The target is a PerC family transcriptional regulator from Enterobacter, or possibly one domain of it. The binder was a 122-residue nanobody (VHH), numbered here sequentially along its chain rather than by an antibody scheme.

Target sequence: MVIIPDVMHDPVALKLESAKFWRRAATRWLYVLNRCHNKEQQEAIRRRRDFCIKMSKEKNSTDNLMHYI

Starting design: QVQLVESGGGVVQAGGSLRLSCAASGSDLSDYIAAWYRQAPGNVRRLVAAISSDGDEINYEDSVRGRFTISRDNAENTVSLQMNSLKPEDTAIYYCNVIPLDTEYDEEDDSWGQGTQVTVSS

The site was largely helical and rich in positive charge, with the target's K15, K20, R24, R28 and K59 surrounding the nonpolar L16, A19 and F21. The nanobody met it with all three CDRs and part of its framework. All structures and effects on binding described here were computed, not measured.

## Variant 1: I33M

The binder's I33, in CDR1, lay against the target's F21 and R24. With methionine there, predicted binding was improved, and this became the running best. M33 kept the same partners, while the binder's I99 gained contact with F21. A flexible, unbranched side chain may have let the binder settle more closely around the aromatic ring.

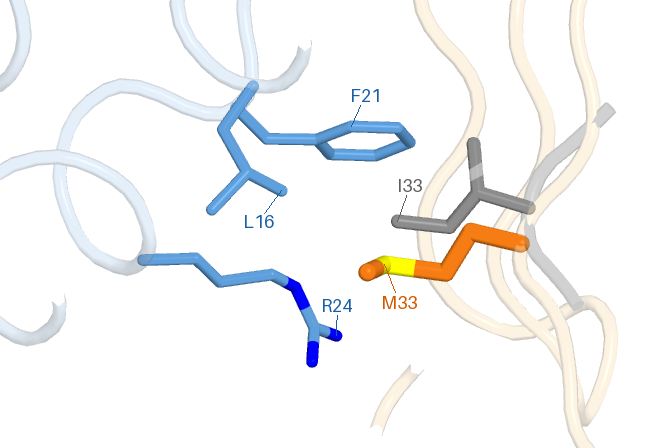
I33M near the target's L16, F21 and R24, with the old side chain in gray, the new one in orange and target residues in blue. The close-ups each come from a single predicted structure, whose polar contacts are dashed; the discussion ignores those that don't recur across predictions.

## Variant 2: N59W+I99E

In CDR2, N59 hydrogen-bonded to the backbone of the target's A19 and K20 and to the target's K59, and also rested on K20. I99, in CDR3, packed against the target's K15, L16 and F21. Predicted affinity fell sharply, and no reliable pose emerged. Tryptophan may have been too bulky for the polar niche, or glutamate ill suited to the nonpolar patch; the pair could not separate these causes.

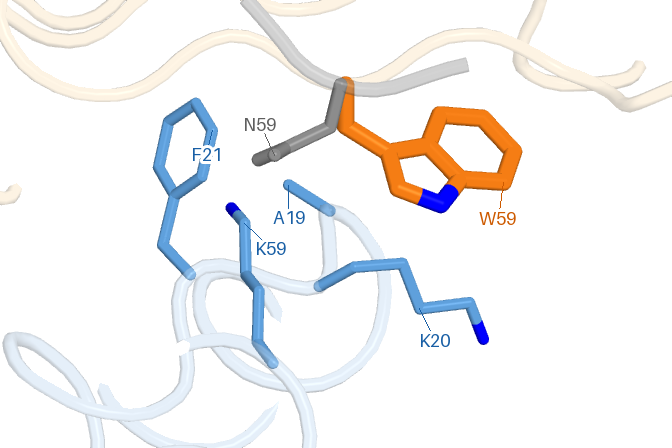
N59W with the target's A19, K20, F21 and K59.

## Variant 3: E104G+Y105S

Both CDR3 residues made only glancing contact, E104 with the target's R28 and Y31, and Y105 with V12 and R28. Predicted binding was essentially unchanged, and the mutations were not kept. G104 and S105 used their backbones to hydrogen-bond to Y31 and R28, respectively. The original side chains apparently contributed little that the main chain could not replace.

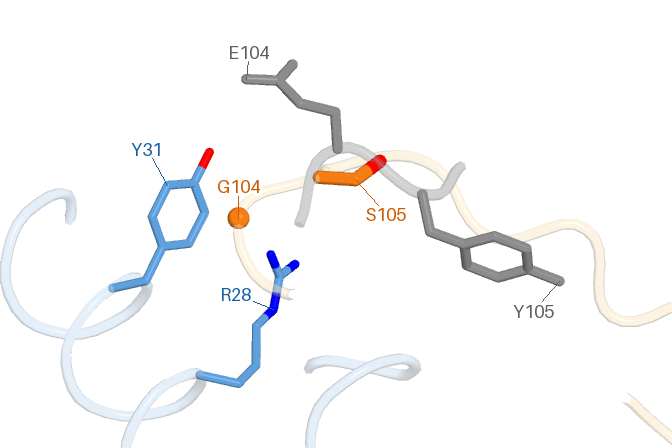
E104G+Y105S near the target's R28 and Y31, with the old binder laid onto the new pose.

## Variant 4: N97E

N97, at the base of CDR3, hydrogen-bonded to the target's K15. The variant came out about level in the prediction, so asparagine stayed. E97 packed against K15 and formed a salt bridge with it, but backbone hydrogen bonds from the binder's V98 to K15 and Y60 to K20 disappeared. Those losses may have cancelled the benefit of pairing the charges.

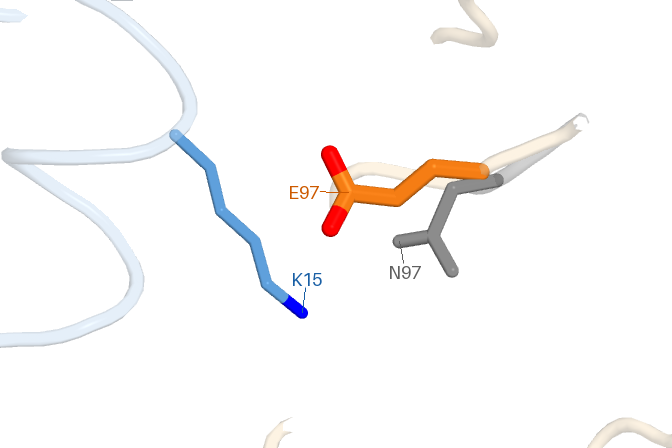
N97E beside the target's K15.

## Variant 5: N59K

This mutation replaced only the CDR2 asparagine that bonded to the target's K59 and to the backbone of A19 and K20. Predicted binding was reduced, and the complex could not be modelled with confidence. Lysine probably could not reproduce the short amide's hydrogen bonds, and it would have brought positive charge close to the target's lysines.

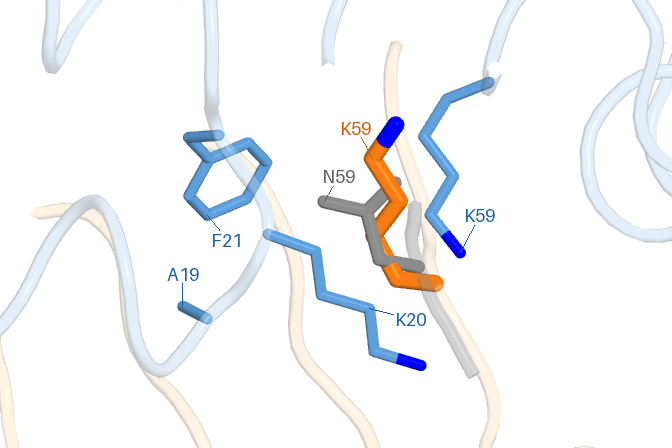
N59K with the target's A19, K20, F21 and K59.

## Variant 6: D102W+Y105E

In CDR3, D102 had no consistent contact with the target, and Y105 only brushed V12 and R28. The pair came out ahead in the prediction and joined M33 in the running best. Neither new residue held a steady contact, although the binder's P100 now packed on the target's V12. A change in loop conformation was a plausible cause, but neither mutation could be credited individually.

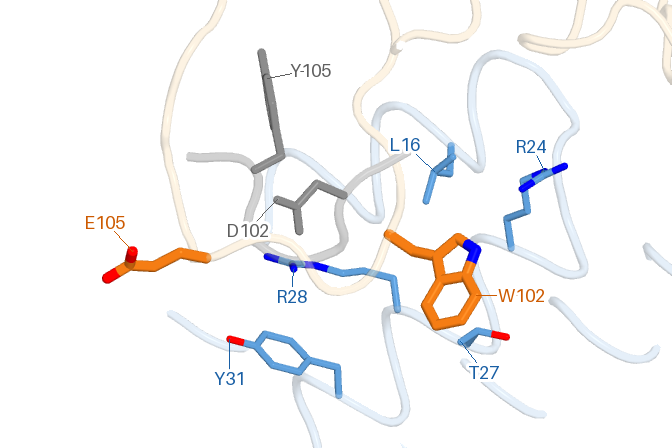
D102W+Y105E with the target's L16, R24, T27, R28 and Y31, the old binder laid onto the new pose.

## Variant 7: A34V+T103R

A34, in CDR1, made no regular contact with the target, while T103, in CDR3, grazed R28. Predicted affinity fell. V34 and R103 were no more engaged than the residues they replaced, though the binder's I99 reached the target's A19 and W102 settled against R28 and Y31. The contacts did not explain the decline; an added arginine near a positive surface was one possible cause.

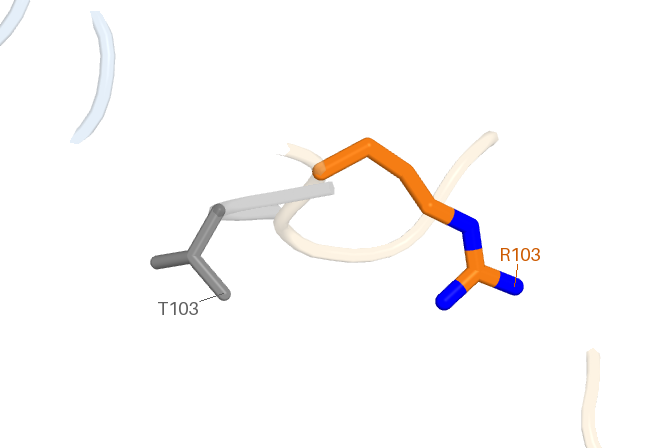
T103R, with the old binder laid onto the new pose and no target residue close enough to be drawn.

## Variant 8: I51F+D110N

I51 in CDR2 lightly touched the target's F21, and D110 in CDR3 lightly touched K15. This variant came out behind in the prediction. Both contacts stayed marginal, and the binder's D54 gained a salt bridge with the target's R24. Removing negative charge near K15 or crowding CDR2 with a ring could have been responsible, but the contacts did not settle the matter.

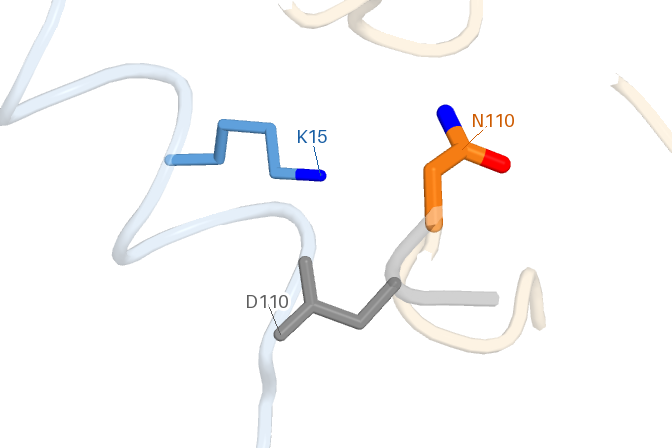
D110N beside the target's K15.

## Variant 9: T103R

Here the CDR3 threonine at the edge of the target's R28 was mutated on its own. Predicted binding was greatly reduced. R103 packed on the target's V12 and made a backbone hydrogen bond to R28, while the binder's M33 reached L16 and W102 met Y31. However, the binder's R65 now lay near the target's K20, a like charge.

Unfavorable electrostatics may have outweighed the added contacts. The smaller loss in variant 7 suggested that A34V had softened the effect.

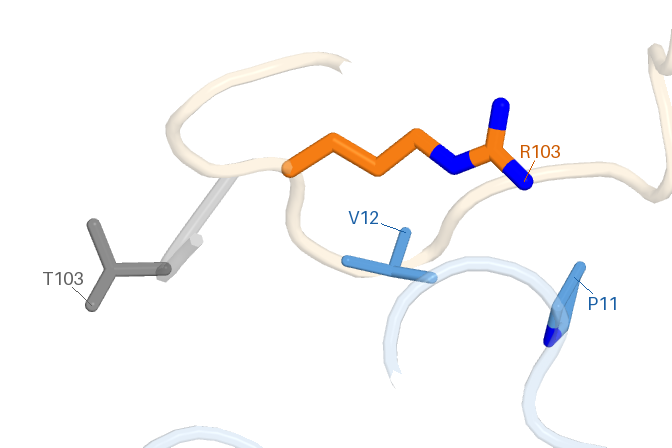
T103R near the target's P11 and V12, with the old binder laid onto the new pose.

## Variant 10: S52M+P100V

S52, in CDR2, skimmed the target's F21, and P100, in CDR3, rested on V12. Predicted affinity fell, and the pose shifted. M52 packed on F21 and R24, whereas V100 scarcely reached V12. The binder's M33 traded R24 for A19 and N59 gained F21, but Y37 lost its hydrogen bond to S18 and L47 its packing on K20. Either the added bulk or the loss of proline's rigidity may have unseated these framework contacts.

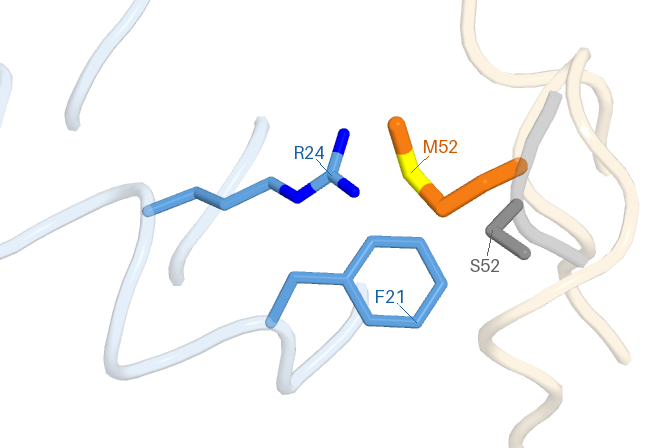
S52M with the target's F21 and R24.

## Variant 11: A35K

The binder's A35, at the end of CDR1, had no steady partner on the target. With lysine, the design came out far behind in the prediction and had no dependable pose. Position 35 lay between the interface residues M33 and Y37, so a long, charged side chain probably intruded on a closely fitted region.

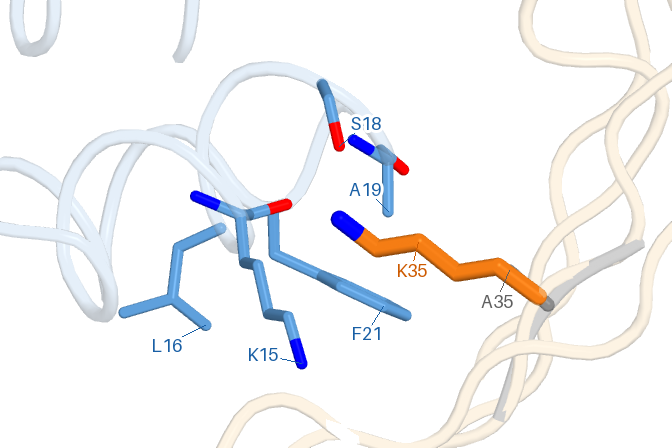
A35K with the target's K15, L16, S18, A19 and F21, the variant laid onto the earlier design's pose.

## Variant 12: D109Y

D109 belonged to the acidic stretch of CDR3 and made no lasting contact with the target. Predicted binding was reduced by the change to tyrosine. Y109 formed a backbone hydrogen bond to the target's K15, and the binder's M33 picked up L16. These gains did not account for the result, though the aspartate may have offered longer-range attraction to the basic site.

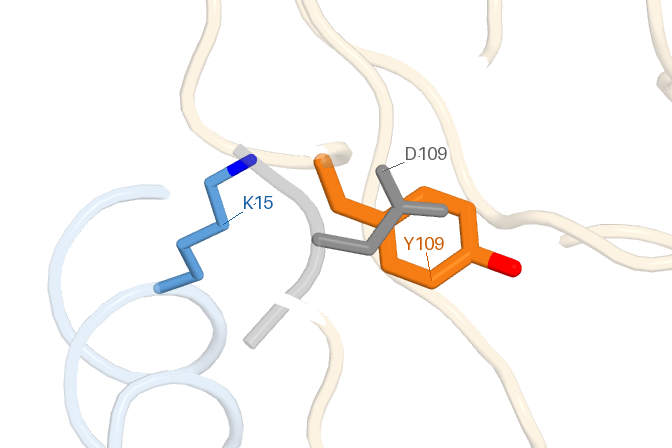
D109Y beside the target's K15.

## Variant 13: A35F

The same CDR1 alanine, which had no direct hold on the target, was replaced with phenylalanine. Predicted affinity fell steeply, again without a credible pose. Because charged and aromatic replacements fared alike, size was the likeliest shared problem. Alanine apparently left room that the interface needed.

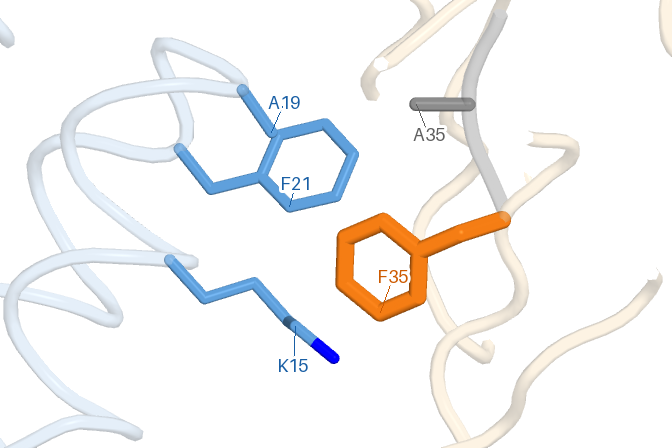
A35F with the target's K15, A19 and F21.

## Variant 14: M33I+N59D

M33 lay on the target's F21 and R24, while the binder's N59 packed on K20 and bonded to the backbone of A19 and K20. Predicted binding was much reduced, with no trustworthy pose. Isoleucine had supported a pose in the starting design, which cast suspicion on N59D without isolating it. Aspartate matches asparagine in size but cannot donate hydrogen bonds, so every replacement tried here may have broken the same precise backbone pairing.

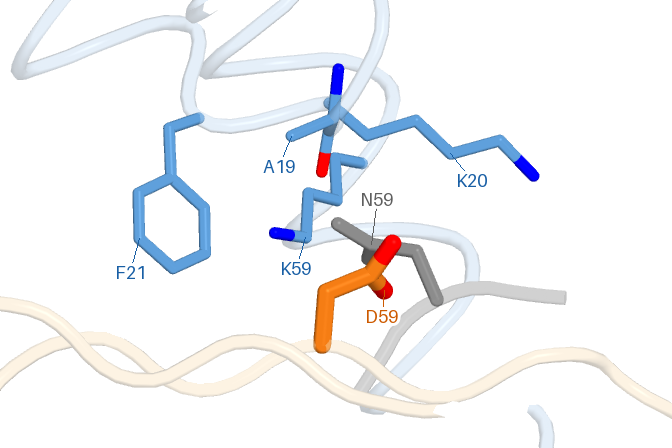
N59D with the target's A19, K20, F21 and K59.

## Variant 15: A34V+D106I

A34 in CDR1 had no steady target contact, and D106 in CDR3 formed a salt bridge with the target's R28. Predicted affinity rose, and both mutations entered the running best. V34 remained out of contact, but I106 packed on the target's P11 and V12. The binder's I99 also gained A19, P100 gained K15, and the backbone of W102 bonded to R28.

Covering a nonpolar patch may have been worth more than the salt bridge. A34V could also have contributed, since the contact between I99 and A19 had accompanied it in variant 7 too.

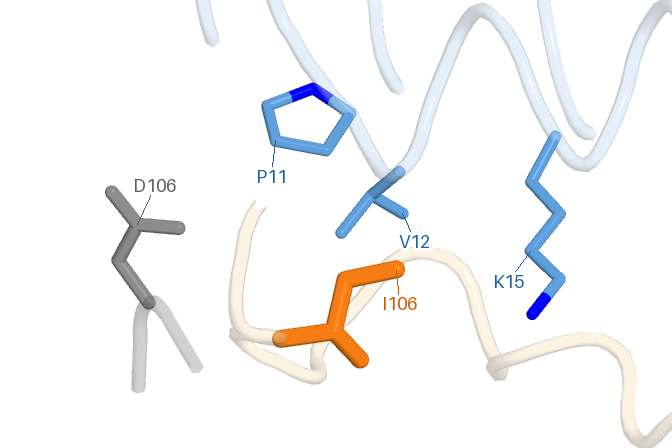
D106I near the target's P11, V12 and K15, with the old binder laid onto the new pose.

## Variant 16: A50V+E105D

A50, in CDR2, packed against the target's A19 and F21. In this running best, the binder's E105 formed a salt bridge with R28 and also lay near the target's acidic D10. The variant came out far behind in the prediction and yielded no convincing pose. Valine may have overfilled a tight space, or the shorter aspartate may have missed R28; neither was tested alone.

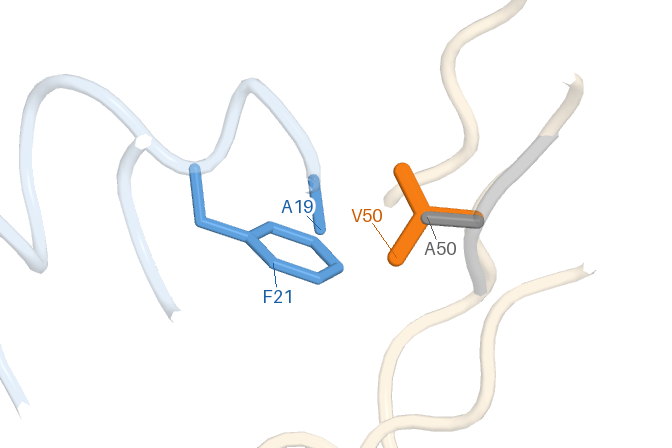
A50V with the target's A19 and F21, the variant laid onto the earlier design's pose.

## The final design and the site's preferences

The best design overall was variant 15, carrying I33M+A34V+D102W+Y105E+D106I. It came out far ahead of the start in the prediction, with an interface modelled at moderate confidence.

Final design: QVQLVESGGGVVQAGGSLRLSCAASGSDLSDYMVAWYRQAPGNVRRLVAAISSDGDEINYEDSVRGRFTISRDNAENTVSLQMNSLKPEDTAIYYCNVIPLWTEEIEEDDSWGQGTQVTVSS

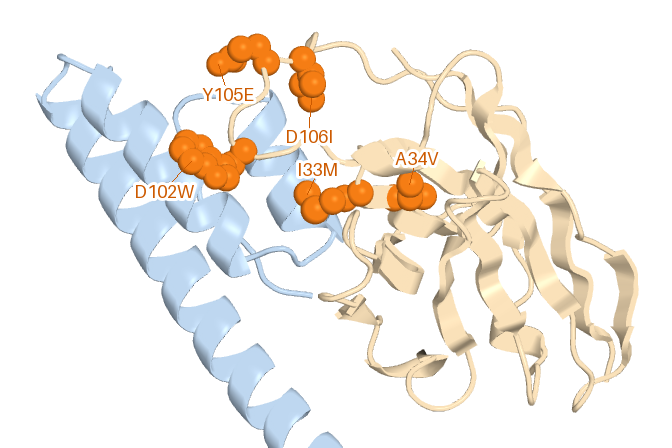
The whole final complex, with the target in pale blue, the binder in pale orange and side chains that differ from the start as orange spheres.

The predictions favored a close nonpolar fit around the target's L16, A19 and F21, supplied by the binder's M33, A50 and I99, with methionine preferred over isoleucine at 33. Beside this core, they favored asparagine at binder position 59 for bonding to the target backbone. The framework added hydrogen bonds from Y37 to the target's S18 and from Y60 to K20, along with packing from L47.

In CDR3, the favored design placed P100 and I106 over the target's V12 and its neighbors, and W102 against T27, R28 and Y31, although these residues were never tested singly. Acidic binder residues met the basic rim: E57 paired with the target's R24 and K59, E105 with R28, and D110 with K15.

The predictions disfavored large side chains at binder position 35, arginine at 103 and tyrosine in place of D109, and they advised caution about enlarging A50. New contacts alone were a poor guide. What they favored was added nonpolar packing that kept the existing hydrogen bonds, left tight spaces uncrowded and brought no extra positive charge to this basic surface.